Student: What is the target, and where does the binder sit on it?

Tutor: It is the UPF0122 protein DBX62_10290 from Clostridia, possibly a single domain of it. A nanobody covers a mostly helical site that mixes hydrophobic and charged side chains. Both the structures and the effects on binding are computed, not measured, and may be mistaken.

Student: Here is the target sequence: MDKRLRLGLLLDWYGALLTDRQRATLEQSLNEDCSLAEIAEREGVSRQAVRDAILRGEDQLEQYEAKLGFLARDMALIASINEMRKNSADEDMQKGLDALIERIEGNNGI

And here is the starting nanobody: QVKLEESGGGLVQAGGSLRLSCAASERSLSDYLAAWFRQAPGAEREFVAVIPWSDDPTYYADSVKGRFTISRDNAKVTVYLQMNNLKREDTAVYFCAVVDASGGKIFGRRSSYWGQGTQVTVSS

The predicted pose of the binder on its target:
Amino acid sequence: MDKRLRLGLLLDWYGALLTDRQRATLEQSLNEDCSLAEIAEREGVSRQAVRDAILRGEDQLEQYEAKLGFLARDMALIASINEMRKNSADEDMQKGLDALIERIEGNNGI
Amino acid sequence: QVKLEESGGGLVQAGGSLRLSCAASERSLSDYLAAWFRQAPGAEREFVAVIPWSDDPTYYADSVKGRFTISRDNAKVTVYLQMNNLKREDTAVYFCAVVDASGGKIFGRRSSYWGQGTQVTVSS
């Protein structure tokens, strides 16, 4: 999995366990595609301070995942369901598996 | 929406102990991580401890490891923080939080709910 995508998913999962400042900095970097300079200007700090905060925040997210493992749990479930869907020729089974994947991926359709 | 109410804070001498409680308005916290945070005057809120809803391991900030124990009583829908060997640097407002940990959600931010906090003051 792409590292940037992985960190974005970890931020979604564990962002509530970060400080508001750490979370905001990481969201600007990972989700809003802001440069270090743009973040530094918004936060009133140096570019180096932003870089350090991002690295510490990313390390903290990985430490939470290393201990709790919830992203890995959900990814393993998705992989198993996708394998079953790929091997099925039954259209009704495929629809059922697609619906299950949508639920697991947090689709807010309802 | 989960309403949380902390209690058990107060004034304690260095080296002493306190037990914080966090009662939830829900019938169950089985799909939630429970966590404690604290905020000292002039500081940002910091993580203290987290306990999953299952038998999975707990996790602690390095500054409290070995001294604090997080636990939960599912029948009372309550989360606890046992704080031993308290130090002056533990002085803070302590907040209880729960984070949606339900499976089958991989994208999007997890919902969290916070209590109003309880003051812990450690004197020498």

Numbering runs sequentially along each chain, with no antibody scheme. What happens in trial 1, with the binder changes D31R/I106P?

Tutor: Asp31 in CDR1 has no steady partner, while Ile106 in CDR3 rests against target Met75. The pair ranks lower, with no reliable pose. Proline may distort CDR3, but the changes are not tested separately.

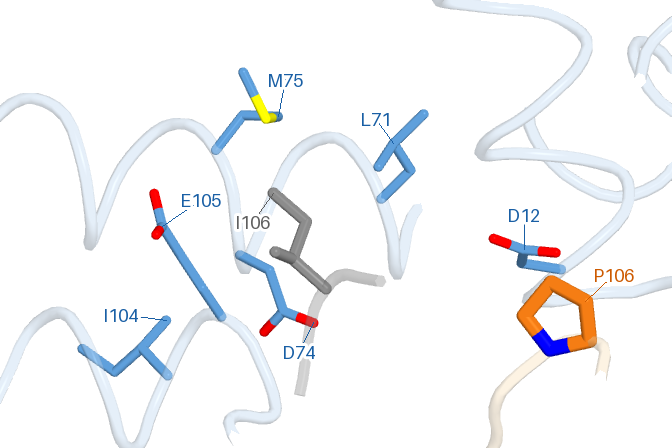
I106P is overlaid on the earlier pose near target Met75 and Ile104, with the old side chain gray, the new one orange and the target blue. In every panel, a dashed line is a polar contact in that particular model; the text follows the consensus of the predictions, so the two can differ.

Student: Trial 2 is L29S, in CDR1. Does that leucine touch anything?

Tutor: It has no lasting target contact. Serine is predicted to weaken binding, and the pose is uncertain. The contacts don't explain this, and the starting design stays.

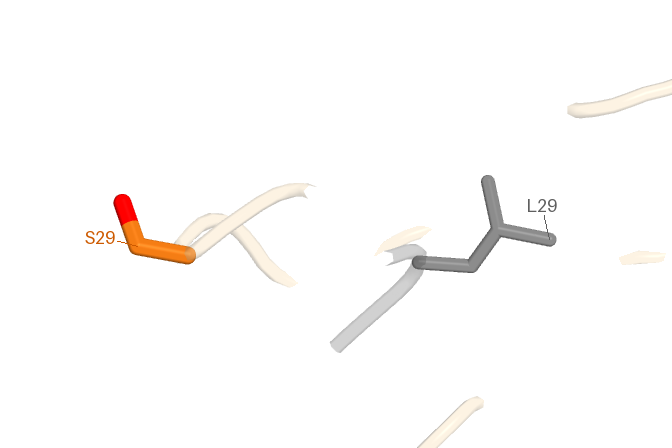
L29S is overlaid on the earlier pose, with no target residue close enough to draw.

Student: What about Y59Q/G108Y in trial 3?

Tutor: Tyr59 in CDR2 hydrogen-bonds to target Gln63 and lies against Tyr64 and Lys67; the backbone of Gly108 in CDR3 bonds to target Asp12. The variant ranks lower and cannot be placed confidently. Losing the aromatic ring or crowding the loop could each be responsible.

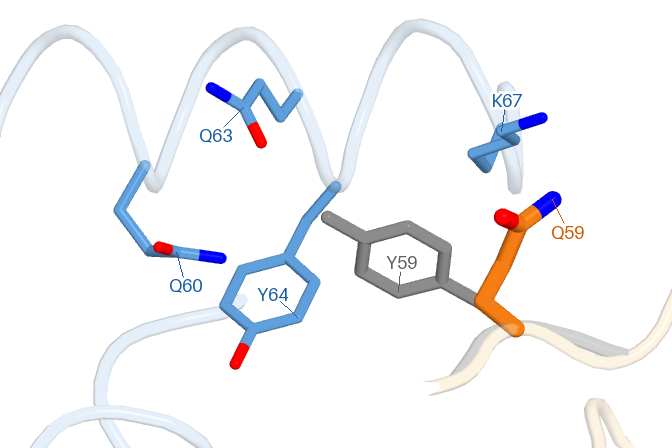
Y59Q is overlaid on the earlier pose beside target Gln63, Tyr64 and Lys67.

Student: How does trial 4, D31R/P52A, fare?

Tutor: Asp31 lacks a steady contact, and Pro52 in CDR2 leans on target Phe70. This ranks higher and becomes the working design. Ala52 keeps that contact and Arg31 gains none, while framework Glu44 and Arg45 lose their bonds to target Thr19 and Asp20. The contacts leave the gain unexplained, but it makes I106P the likelier culprit in trial 1.

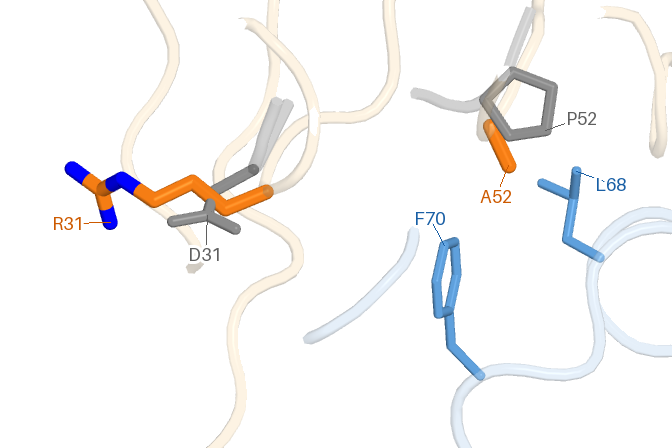
P52A/D31R is shown with target Leu68 and Phe70.

Student: And A101K/S112G, both in CDR3, for trial 5?

Tutor: Ala101 sits against target Phe70, and Ser112 grazes target Ala16. By the model, this variant is far less likely to bind. With no dependable pose, a poor fit for lysine beside Phe70 is only a guess.

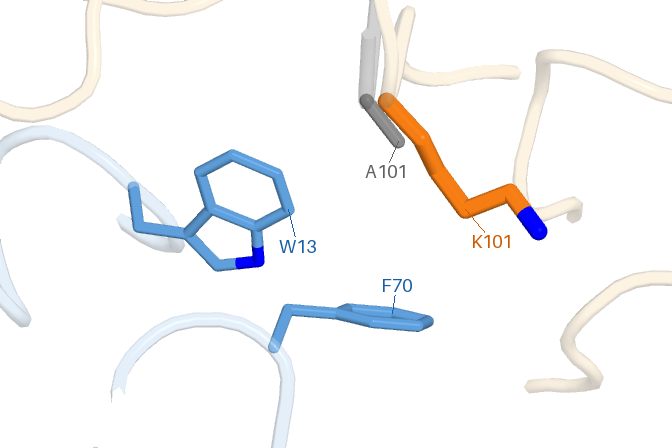
A101K is shown near target Trp13 and Phe70.

Student: Trial 6 brings aromatic rings, P57W/A101F. What do they replace?

Tutor: Pro57 in CDR2 meets target Leu68, and Ala101 meets target Phe70. The pair ranks far lower, without a trustworthy pose. Rings generally suit hydrophobic surfaces, but either of these may have the wrong shape here.

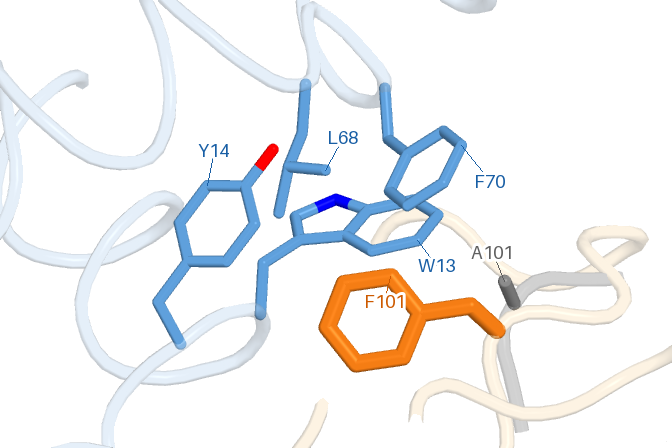
A101F is shown among target Trp13, Tyr14, Leu68 and Phe70.

Student: What does K105H/R110Y do to CDR3 in trial 7?

Tutor: Lys105 brushes target Trp13, Asp74 and Ile104, and Arg110 lies against Trp13. The changes are predicted to weaken binding greatly, and no clear pose emerges. Removing positive charge near an aromatic ring and an acid may be the cost.

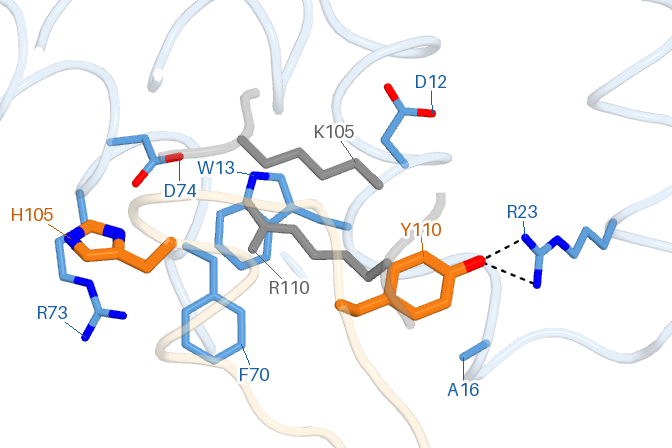
R110Y/K105H is shown near target Asp12, Trp13 and Asp74.

Student: Trial 8 is a single change, L33M. What follows?

Tutor: Leu33 in CDR1 contacts target Phe70. Methionine is predicted to strengthen binding and joins the working design. It reaches target Tyr14 as well as Phe70, so a longer, flexible hydrophobic chain probably fits this aromatic patch better.

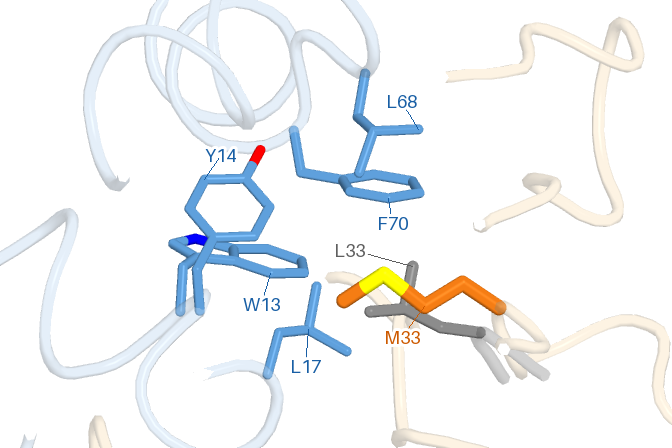
L33M is shown beside target Trp13, Tyr14 and Phe70.

Student: What about R109N/R110L in trial 9?

Tutor: In CDR3, Arg109 forms a salt bridge with target Glu27, though close to the like charge of Arg23. Arg110 rests on target Trp13 and shares a backbone hydrogen bond with Asp12. Replacing both ranks far lower and leaves the pose unresolved, perhaps because these shorter, neutral chains cannot supply the same attractions.

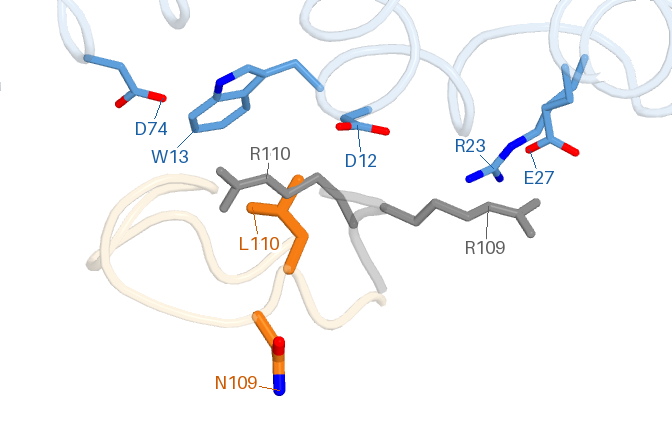
R110L/R109N is shown with target Asp12, Trp13, Arg23 and Glu27.

Student: And K105S/R110A in trial 10?

Tutor: Lys105 now skims target Arg103, Ile104 and Gly106, while Arg110 still engages target Asp12 and Trp13. The design is much less likely to bind, by the model. Ala110 keeps the backbone bond but loses Trp13, which Ser105 only grazes, and binder Val99 leaves target Ala16. The backbone bond alone seems insufficient.

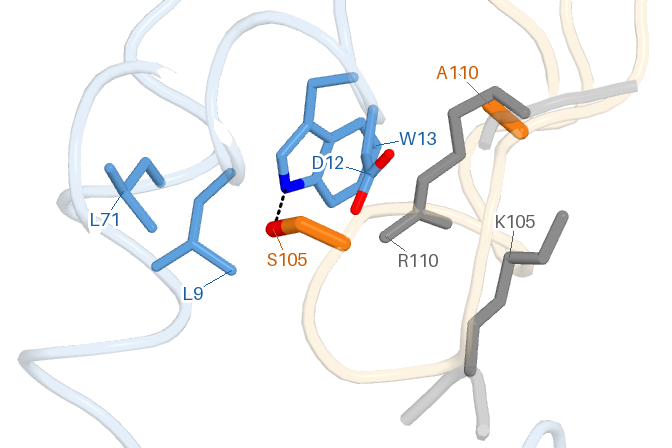
K105S/R110A is shown near target Asp12 and Trp13, with the old binder overlaid on the new pose.

Student: Trial 11 enlarges two alanines, A35L/A101V. How does that go?

Tutor: Ala35 in CDR1 just reaches target Leu17; Ala101 contacts target Phe70 and bonds through its backbone to Arg73. The result ranks lower. Leu35 and framework Phe47 settle against Leu17, and Val101 adds target Trp13. However, binder Met33, Ala52 and Val99 lose their packing with target Tyr14, Phe70 and Ala16, respectively. The added bulk may displace its neighbours.

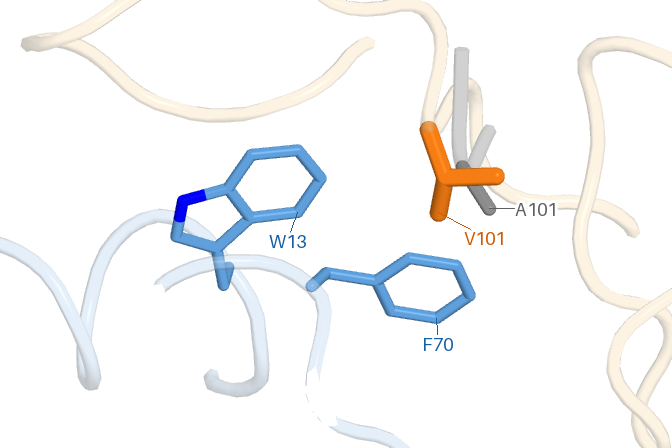
A101V is shown beside target Trp13 and Phe70.

Student: What happens with A52G/P57G/I106L in trial 12?

Tutor: Ala52 rests on target Phe70, Pro57 grazes target Lys67 and Leu68, and Ile106 hardly reaches target Asn108. This ranks higher, and all three carry forward. The glycines touch only lightly, but Leu106 nestles among target Leu9, Met75, Ile78, Ile104 and Glu105, with a backbone bond to Ile104. That largely hydrophobic fit plausibly helps, though the glycines may contribute.

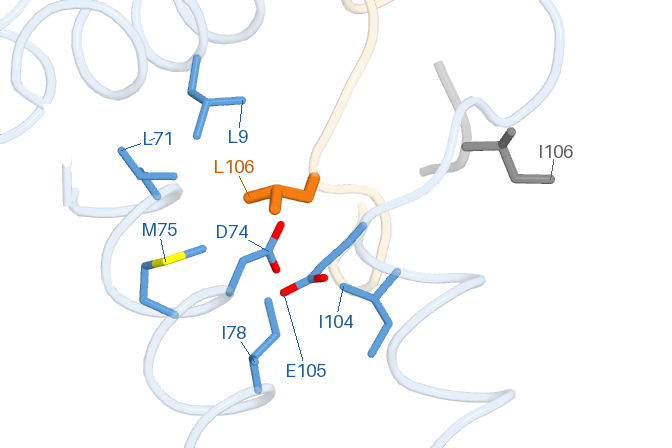
I106L is shown among target Leu9, Met75, Ile78 and Ile104, with the old binder overlaid on the new pose.

Student: Trial 13 is R109Q/R110H. What are those arginines doing now?

Tutor: Arg109 pairs with target Glu27 near Arg23; Arg110 holds target Asp12 and Trp13 and forms a salt bridge with Asp74. The changes are predicted to weaken binding sharply. Gln109 hydrogen-bonds to Arg23, but His110 finds no steady partner. One new bond probably cannot repay the lost salt bridges and packing.

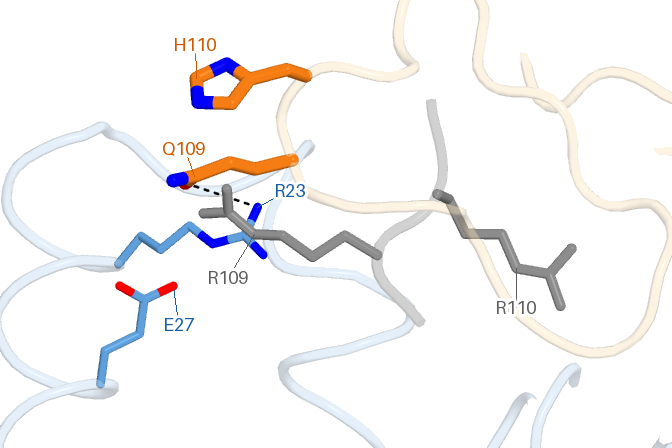
R109Q/R110H is shown near target Arg23 and Glu27, with the old binder overlaid on the new pose.

Student: And trial 14, D100S/G104S/L106I, all in CDR3?

Tutor: Asp100 brushes target Trp13, the Gly104 backbone bonds to target Asp74, and Leu106 fills its hydrophobic patch. The variant ranks lower. Ser100 has no stable contact, Ser104 bonds to target Asn108 instead, and Ile106 retains only target Leu9. Isoleucine branches nearer the backbone and may fit less well, although its effect is not isolated.

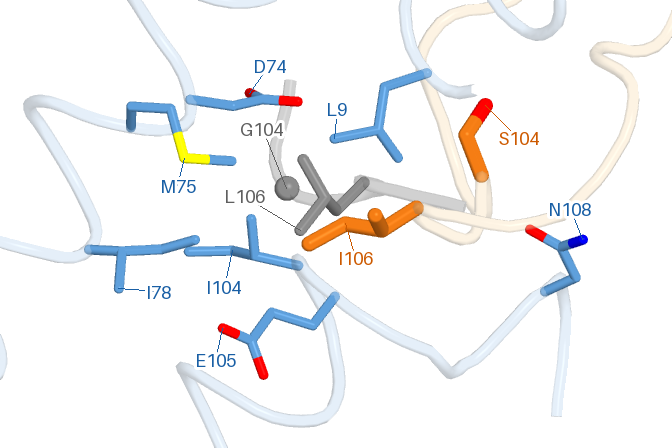
L106I/G104S is shown with target Leu9, Asp74, Met75 and Asn108.

Student: How about L106I/R110T in trial 15?

Tutor: Leu106 occupies that same patch, and Arg110 engages target Asp12, Trp13 and Asp74. By the model, this pair is far less likely to bind. Ile106 merely skims target Gly106 and Ile110, and Thr110 bonds only to the Asp12 backbone. Two anchors appear to loosen together.

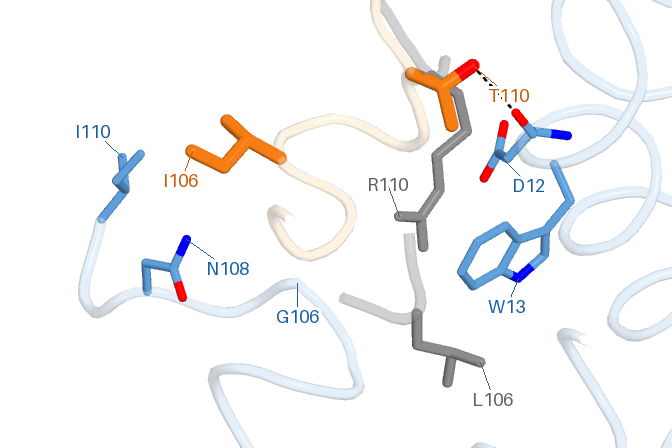
L106I/R110T is shown near target Asp12, Gly106 and Ile110, with the old binder overlaid on the new pose.

Student: Trial 16 makes D100G/A101R. What is the prediction?

Tutor: Asp100 lightly touches target Trp13, and Ala101 lies against Trp13 and Phe70. The pair is predicted to strengthen binding and enters the working design. The pose shifts: Arg101 forms a salt bridge with target Asp12, rests on Trp13 and bonds to the backbones of Ile104 and Glu105. Binder Arg31 gains target Trp13 and Asp74, while Leu106 loses several contacts. Glycine may let the loop turn so that arginine reaches these partners.

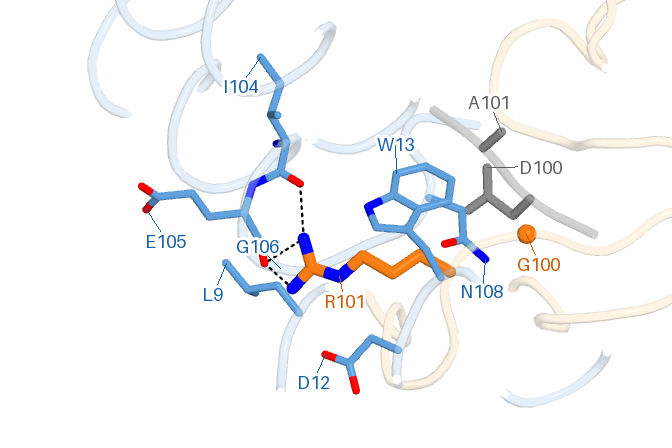
A101R/D100G is shown with target Asp12, Trp13, Ile104 and Glu105, with the old binder overlaid on the new pose.

Student: What does G103I do in trial 17?

Tutor: Gly103 in CDR3 grazes target Gly106. Isoleucine ranks lower. It finds no steady partner, and as the pose moves, binder Arg31 loses target Trp13 and binder Ser102 loses its backbone bond to target Asp12. The loop may need glycine's flexibility here.

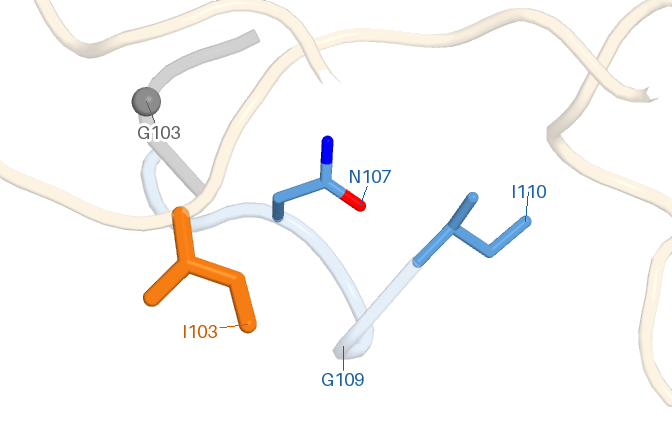
G103I is shown near target Asn107, Gly109 and Ile110.

Student: And L29S/F107G in trial 18?

Tutor: Leu29 still has no lasting contact, and Phe107 in CDR3 leans on target Arg103. This ranks higher and is kept. Neither new residue contacts the target steadily, but binder Ser30, Trp53 and Arg101 gain hydrogen bonds to target Arg73, Leu68 and Asn107, respectively. The loops may settle differently. Since L29S alone ranks lower in trial 2, either F107G outweighs it or its effect depends on the surrounding design.

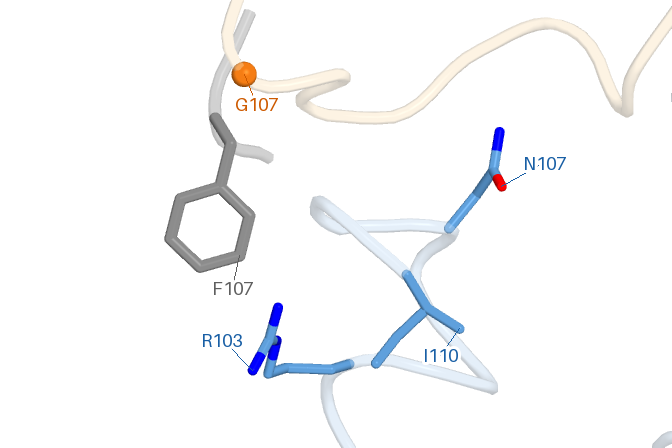
F107G is shown near target Arg103, Asn107 and Ile110.

Student: Which design is best overall?

Tutor: The working design from trial 18 ranks far higher than the start and has a confidently predicted interface. Its sequence is: QVKLEESGGGLVQAGGSLRLSCAASERSSSRYMAAWFRQAPGAEREFVAVIGWSDDGTYYADSVKGRFTISRDNAKVTVYLQMNNLKREDTAVYFCAVVGRSGGKLGGRRSSYWGQGTQVTVSS

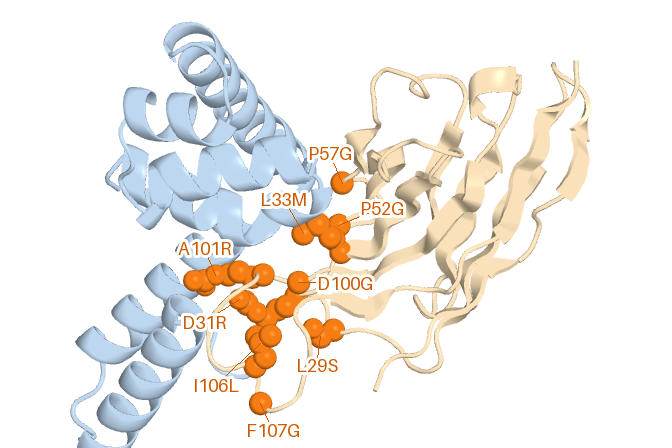
The final complex shows the target in pale blue and the binder in pale orange, with side chains that differ from the start as orange spheres.

Student: So what does this target want from a binder?

Tutor: The predictions favor hydrophobic cover for target Trp13, Tyr14, Leu17, Tyr64, Leu68 and Phe70. The binder supplies it through flexible Met33, compact Val50 and aromatic Phe37, Phe47, Trp53 and Tyr59, with Val99 against target Ala16. They also favor arginines at binder positions 31 and 101, which both lie on target Trp13 while pairing with Asp74 and Asp12, respectively.

In the binder's CDR3, the favored combination has glycines at 100, 103 and 107 and leucine at 106. Avoid isoleucine at 103, and be wary of hydrophobic bulk at 35 and 101. Keep Arg110 too: every variant replacing it ranks far lower, although each carries another change and Arg110 is not among the final contacts.